Researcher: The site is a stretch of beta strands where hydrophobic side chains lie among acidic and polar ones, so a partner must cover the greasy patches without stranding polar groups. The target is the secretion system C-terminal sorting domain-containing protein from a Cryomorphaceae bacterium.

Target sequence: MIGTDCNLRVPEDNTLGVNIIVYPNPTAGICTIETSVEIDRVQIRSNTGQLVALIEINNRLIDGQEITLDLQALSDGIYSLEFLSSGFQIVRKIAIVH

Starting minibinder, 81 residues: QSVRELKELALKTKLLVISFIFFPGNRISVIFEYEDDEDGIEEAEETKEEILKEIPEVESIEIRALKSGDRYYFIFTVKFR

This is the structural model for those sequences.
């Protein structure tokens, strides 16, 4: 049984004080990260855990962050985005469908 | 070593570096933000020429333009030998 129907009603409550949203999901390859915290790097892993991309973000922007990603080089599939900053790691999943 | 040179050169250009994306297979995407689409083409081509001249390990550079929202981006796909 697939878990609760996420498309209809399962809200994702944010961890206290940390909001990281990736959209669109699914994406055709171009997506945006909106974040309430500074992100230094993003590690992208395939569904088998293989590291398939590493993103280094130029963090000179201080006002809230919207970061555009170009992931068109990655094949269709489900990926984990590991957001890394000083002292934390947060994981989000995204579907790439070209 | 050549990756460091690419980062240093990209950060010195007139375009604003947003991110570097490292893929397997000796490929790096550099994403720049830019305010004016037409003038940016010249700046992007100058940046490409400078990278190719200064970093001999770079085999090729492909540039794509992307508009997302009200912002303009150039995406350099840099392939190393």
């Amino acid at each position: 049984m697939i878990g609760t129907d996420c498309n209809l009603r399962v809200p994702e409550d944010n961890t206290l004080g940390v909001n990281i949203i990736v959209y669109p999901n699914p994406t055709a390859g171009i997506c945006t990260i909106e974040t309430s915290v500074e992100i230094d790097r993003v590690q992208i892993r395939s569904n088998t855990g293989q590291l398939v991309a590493l993103i280094e973000i130029n963090n000179r922007l201080i006002d809230g962050q919207e970061i555009t990603l170009d992931l068109q080089a990655l094949s269709d599939g489900i990926y984990s985005l590991e957001f890394l900053s000083s002292g934390f790691q947060i994981v989000r999943k995204i579907a790439i469908v070209h | 070593q050549s990756v460091r040179e690419l980062k240093e050169l990209a950060l010195k250009t007139k375009l604003l570096v947003i991110s570097f994306i490292f893929f397997p297979g000796n490929r790096i995407s550099v994403i720049f933000e830019y305010e004016d689409d037409e003038d940016g083409i010249e700046e992007a081509e100058e940046t490409k020429e400078e990278i190719l001249k200064e970093i001999p390990e770079v085999e090729s550079i492909e540039i794509r333009a992307l508009k997302s929202g009200d912002r303009y981006y150039f995406i350099f796909t840099v392939k190393f030998r």

Modeller: All structures and binding effects here are computed, not measured. The binder's first strand pairs with the target's backbone at Leu54, Glu56 and Asn58, and its other strands reach across toward the target's Ile30, Thr68 and Asp70.

Researcher: Binder Phe20, in the first strand, makes a backbone hydrogen bond with target Glu56. F20M would impair recognition. True?

Modeller: True, predicted recognition is severely impaired, and no reliable complex emerges. Methionine offers the same backbone, so the contacts don't explain it. Perhaps the ring holds the strand in shape.

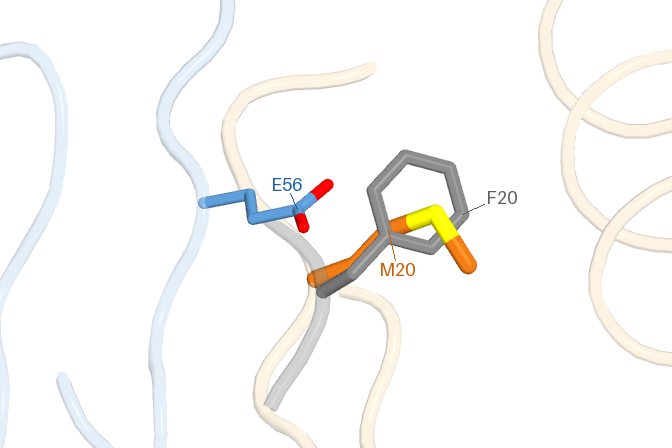
F20M beside target Glu56, with the old side chain gray, the new one orange and target residues blue. Throughout, dashed lines are the polar contacts of just the one model drawn; only those that persist from model to model count as bonds in the text.

Researcher: Binder Ser19 grazes target Ile55, Glu56, Ile57 and Thr68, and third-strand Leu66 rests on target Ile30. Tell me if S19L with L66V compromises binding.

Modeller: No, predicted binding is about the same. Leu19 settles against target Ile55, Ile57 and Leu69, but Val66 loses Ile30, and binder Tyr73 loses its hydrogen bond to target Thr68. Gains and losses may cancel. The starting design stays.

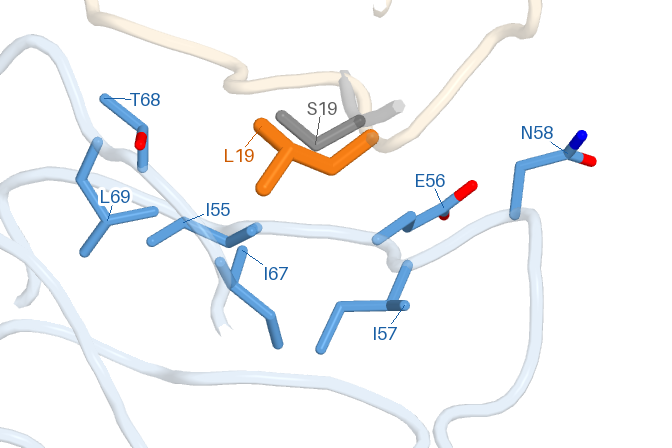
S19L with target Ile55 through Asn58 and Ile67 through Leu69.

Researcher: Binder Phe23 lies against target Ala53, Ala73 and Leu74, and fourth-strand Ile75 against target Asp70. Is the F23H, I75L mutant a better binder?

Modeller: No, it is predicted to be far poorer, with no dependable docking. Histidine plausibly suits that hydrophobic patch badly, but Leu75 could share the blame.

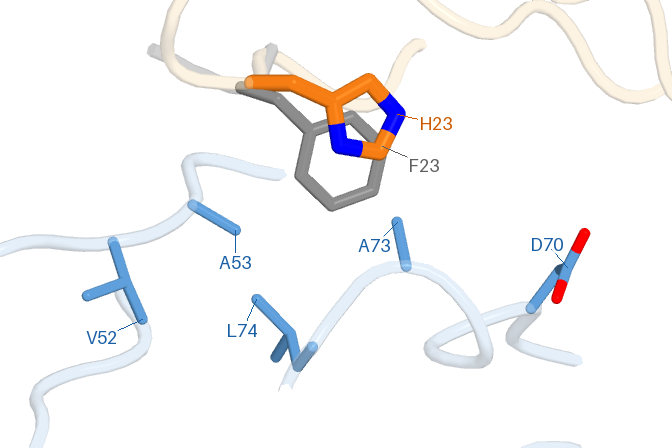
F23H laid onto the earlier design's pose, with target Val52, Ala53, Asp70, Ala73 and Leu74.

Researcher: Binder Ile31, in the second strand, skims target Thr68 and Asp70, while Ile75 meets Asp70. Label I31Y with I75Y as gain, loss or neutral.

Modeller: A large predicted loss, leaving the binder's placement uncertain. Two bulky rings may crowd the surface around Asp70, though their effects cannot be separated.

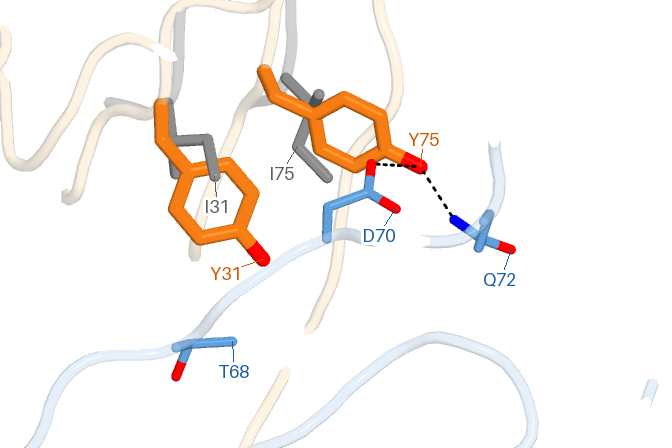
I31Y and I75Y with target Thr68, Asp70 and Gln72.

Researcher: Binder Phe22 pairs with the backbone of target Leu54 and lies across Leu54 and Glu56. Does F22Q make a better binder?

Modeller: No, a much worse one in the prediction. Gln22 keeps the backbone bond but loses the side-chain packing, which suggests that strand pairing needs the ring's broad surface to support it.

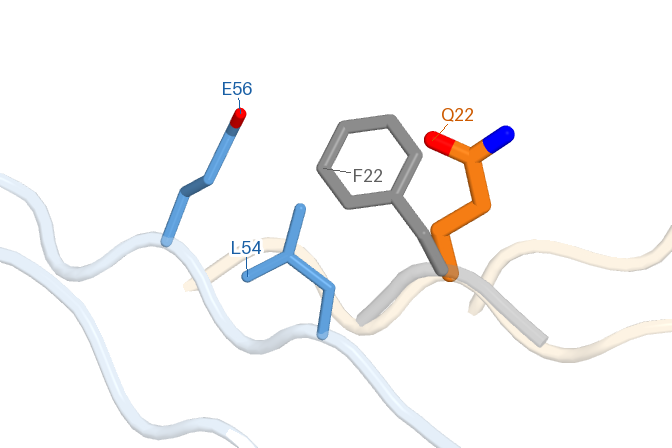
F22Q with target Leu54 and Glu56.

Researcher: Binder Arg27, in the second strand, only brushes target Ala73, and Leu66 contacts target Ile30. Is binding worse or better with R27N and L66I?

Modeller: Worse, as modelled. Asn27 makes no lasting contact, and Ile66 still reaches Ile30. So little differs that the contacts leave the decline unexplained.

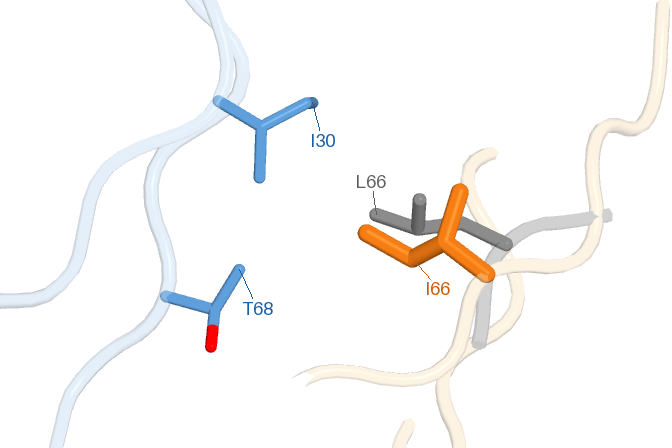
L66I with target Ile30 and Thr68.

Researcher: Binder Lys7, on the first helix, forms a salt bridge with target Glu56, and Ile21 sits against target Ile55 and Asp70. K7Q with I21V would impair recognition. True?

Modeller: True, predicted recognition drops sharply, with no credible bound arrangement. Glutamine lacks the charge and valine is a carbon shorter, so either could be responsible.

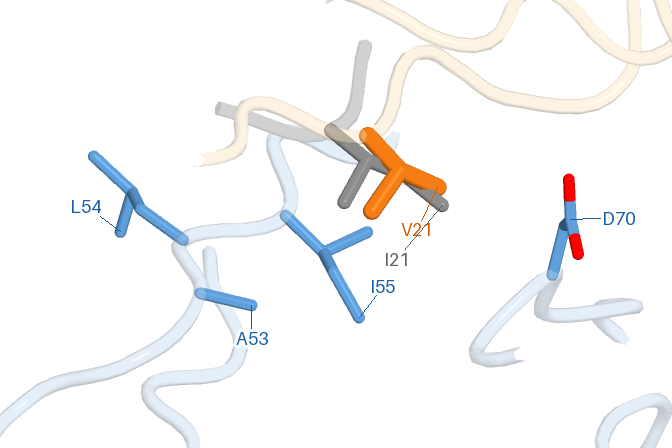
I21V with target Ala53, Leu54, Ile55 and Asp70.

Researcher: Binder Leu16, early in the first strand, makes glancing contact with target Arg60. Tell me if L16R compromises binding.

Modeller: It doesn't; it strengthens predicted binding, and this mutant becomes the current lead. Arg16 merely grazes target Asn59, so no direct contact accounts for it. A positive charge may suit this acidic target, or an exposed position may prefer a polar residue.

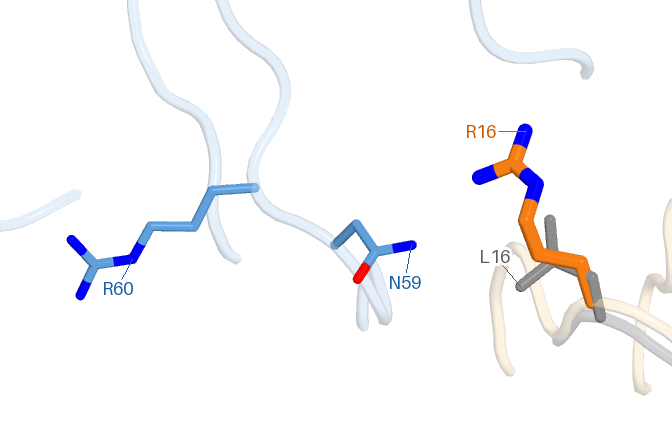
L16R with target Asn59 and Arg60.

Researcher: Binder Phe22 still covers target Leu54 and Glu56. Is the F22Y version better than the current lead?

Modeller: No, they are predicted to be on par, so Phe22 stays. Tyr22 preserves the backbone bond and packing and adds a hydrogen bond to Glu56. Set beside glutamine, this suggests that the ring matters and the hydroxyl adds little.

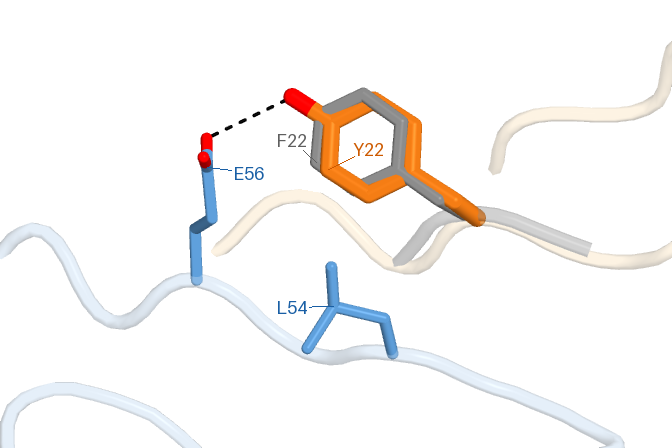
F22Y with target Leu54 and Glu56.

Researcher: In the current lead, Ile21 contacts target Ile55 and Arg27 skims target Ala73. Is I21V with R27E a gain, a loss or neutral?

Modeller: A heavy predicted loss, without a trustworthy pose. Both mutants carrying Val21 fare badly, which casts suspicion on shortening that side chain. But it never appears alone, and Glu27 also brings negative charge toward an acidic target.

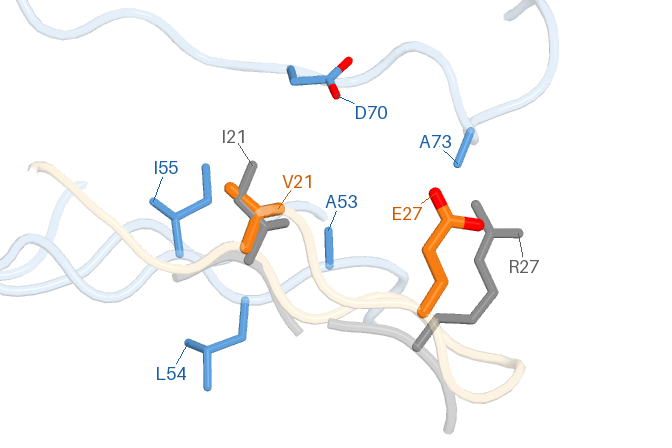
I21V and R27E with target Ala53, Leu54, Ile55, Asp70 and Ala73.

Researcher: The current lead's Ser19 touches target Ile57, and its loop residue Gly69 has no stable contact. Do S19N and G69N make a better binder?

Modeller: Yes, in the prediction they do, and both are carried forward. Asn19 nestles against target Ile55 and Ile57 and hydrogen-bonds to the backbone of target Thr68, while Asn69 bonds to target Tyr23 and Thr32. The new polar links probably outweigh a lost bond from binder Arg64 to target Gln72, though neither change can claim the credit alone.

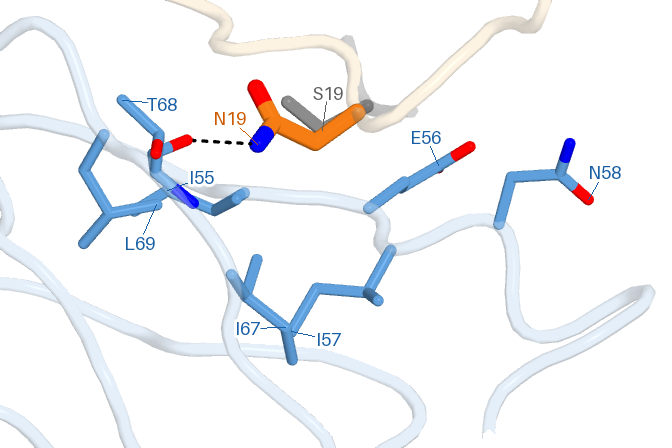
S19N with target Ile55 through Asn58 and Ile67 through Leu69.

Researcher: Binder Ile18 pairs with the backbone of target Asn58, and Asn69 bonds to target Tyr23 and Thr32. Is binding worse or better with I18T and N69R?

Modeller: Neither; predicted binding hardly moves, and the current lead stands. Thr18 keeps the pairing and touches target Ile62. Arg69 keeps Tyr23 but trades Thr32 for salt bridges with target Glu34 and Glu66. Binder Arg64 regains target Gln72 and binder Arg71 bonds to the backbone of target Asp63, while binder Ile31 loses target Leu69. Exposed charge pairs may gain little over staying hydrated.

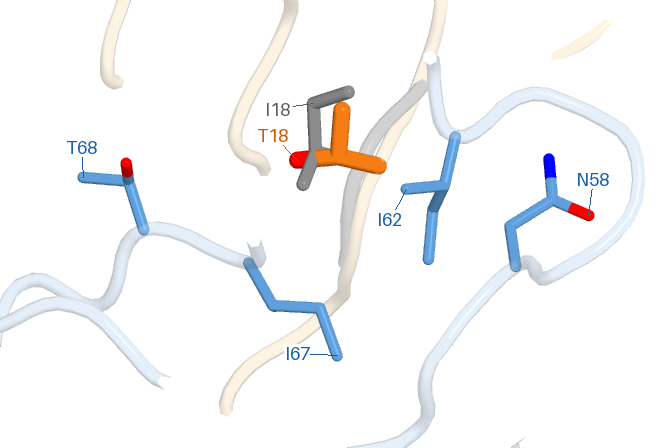
I18T with target Asn58, Ile62, Ile67 and Thr68.

Researcher: Binder Val17 hydrogen-bonds through its backbone to target Asn58, and third-strand Ser68 lightly touches target Ile30, Thr32 and Thr68. V17L with S68N would impair recognition. True?

Modeller: Not true; predicted recognition improves, making this the current lead. Leu17 keeps the bond and also leans on Asn58. Asn68 hydrogen-bonds to both target threonines and rests against Thr68. Each longer side chain seems to close a gap, and either could drive the gain.

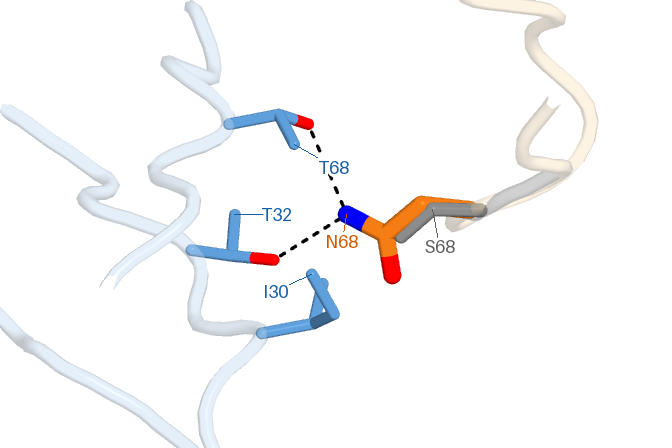
S68N with target Ile30, Thr32 and Thr68.

Researcher: Binder Ile28, in the second strand, and Glu43, in the second helix, have no persistent target contact. Tell me if I28V with E43D compromises binding.

Modeller: No, predicted binding is intact but no better, so neither is kept. Both positions stay off the target, which probably explains the tolerance. Binder Phe20 picks up packing against target Glu56 without evident benefit.

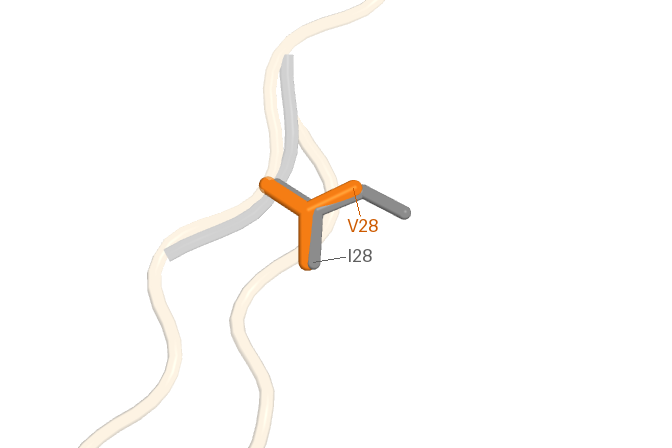
I28V, with no target residue near enough to draw.

Researcher: Binder Arg16 now has no regular contact, while Asn19 meets target Ile55, Ile57 and the Thr68 backbone. Is the R16K, N19Y mutant better than the current lead?

Modeller: No, they are level in the prediction, and the current lead stays. Lys16 keeps the charge and remains free. Tyr19 retains asparagine's contacts, spreads over target Ile67, Thr68 and Leu69, and bonds to the backbone of target Asp70. But binder Phe23 loses target Leu74, binder Ile31 loses target Leu69, and binder Asn69 loses target Tyr23. The ring may win its contacts by displacing others.

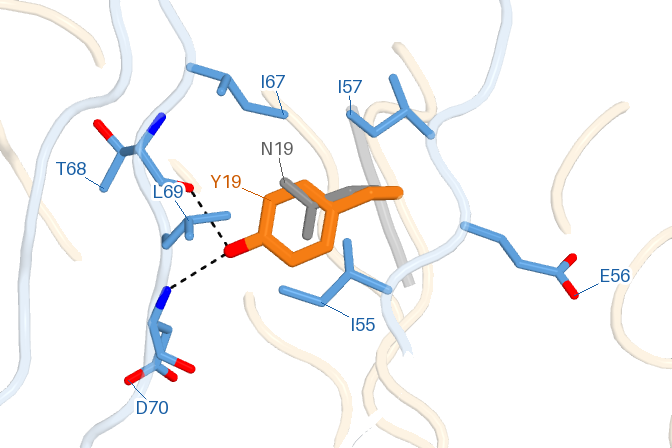
N19Y with target Ile55 through Ile57 and Ile67 through Asp70.

Researcher: Binder Leu17 bonds to and leans on target Asn58, and Asn68 bonds to target Thr32 and Thr68. Label L17Y with N68S as gain, loss or neutral.

Modeller: A predicted loss. Tyr17 keeps leucine's contacts, whereas Ser68 only skims the threonines. The missing hydrogen bonds are the likelier cause, although a cost from tyrosine cannot be excluded.

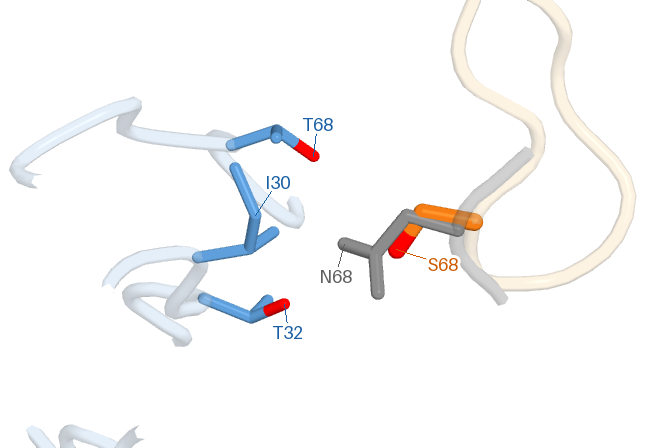
N68S with target Ile30, Thr32 and Thr68.

Researcher: Binder Arg27 still just brushes target Ala73. Does R27L make a better binder?

Modeller: No, it is predicted to be much the same and is not kept. Leu27 makes no steady contact, and binder Asn69 loses its bond to target Thr32. Arginine itself seems dispensable here, though that does not clear the asparagine or glutamate of the earlier mutants.

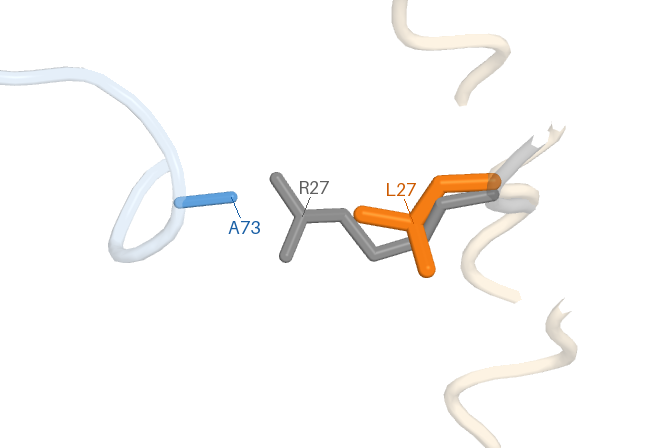
R27L with target Ala73.

Researcher: Binder Ile28 remains away from the target. Is binding worse or better with I28V alone?

Modeller: Neither; predicted binding is essentially unchanged, and the current lead stays. Val28 also stays clear of the target, and the binder apparently tolerates the smaller side chain.

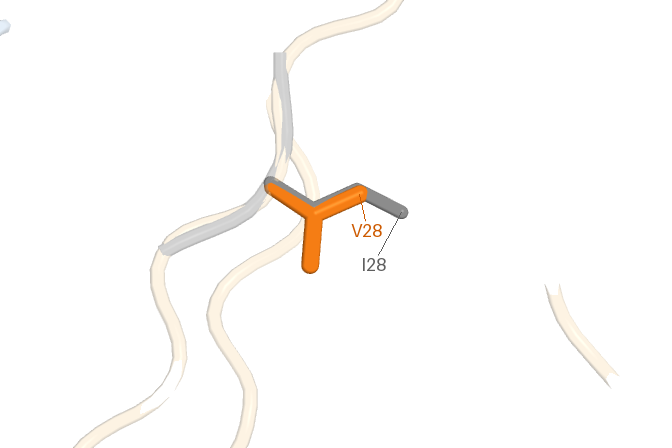
I28V on its own, with no target residue within drawing range.

Researcher: Which design comes out best overall?

Modeller: The one carrying L16R, V17L, S19N, S68N and G69N. Its interface is confidently modelled, and its predicted binding is far better than the starting design's.

Final sequence: QSVRELKELALKTKLRLINFIFFPGNRISVIFEYEDDEDGIEEAEETKEEILKEIPEVESIEIRALKNNDRYYFIFTVKFR

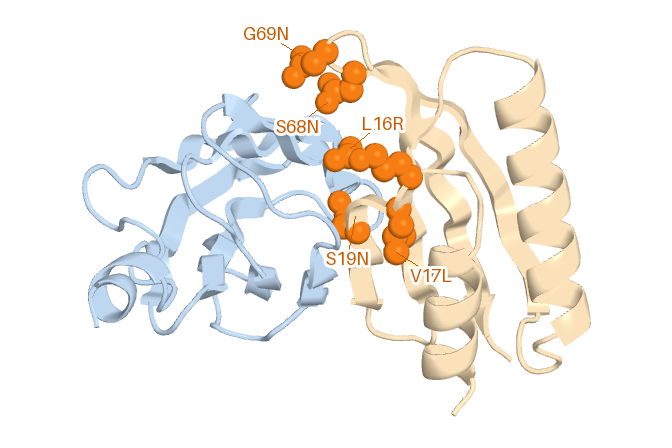
The final complex, with the target pale blue, the binder pale orange and side chains that differ from the start as orange spheres.

Researcher: What does this target want from a binder?

Modeller: The predictions favor a strand, binder residues 17 to 22, bonded along target Leu54, Glu56 and Asn58, with phenylalanine at binder position 20 and an aromatic ring at 22. They support keeping binder Ile21 against target Ile55 and Phe23 on the hydrophobic patch at target Ala53, Ala73 and Leu74. The best design also retains binder Ile31 and Ile75 against target Leu69 and Asp70, and salt bridges from binder Lys7 to target Glu56 and binder Arg64 to target Asp70. None of these is changed alone.

Around that core, they favor a positive residue at binder position 16, leucine at 17, and asparagines at 19, 68 and 69 that reach the target's Thr68 backbone, its threonine side chains and its Tyr23, though the last four arrive in pairs. They disfavor methionine at 20 and glutamine at 22 and, less certainly, valine at 21, histidine at 23, serine at 68 and paired tyrosines at 31 and 75. Extra contacts bring no predicted gain in the mutants that give up others to make them.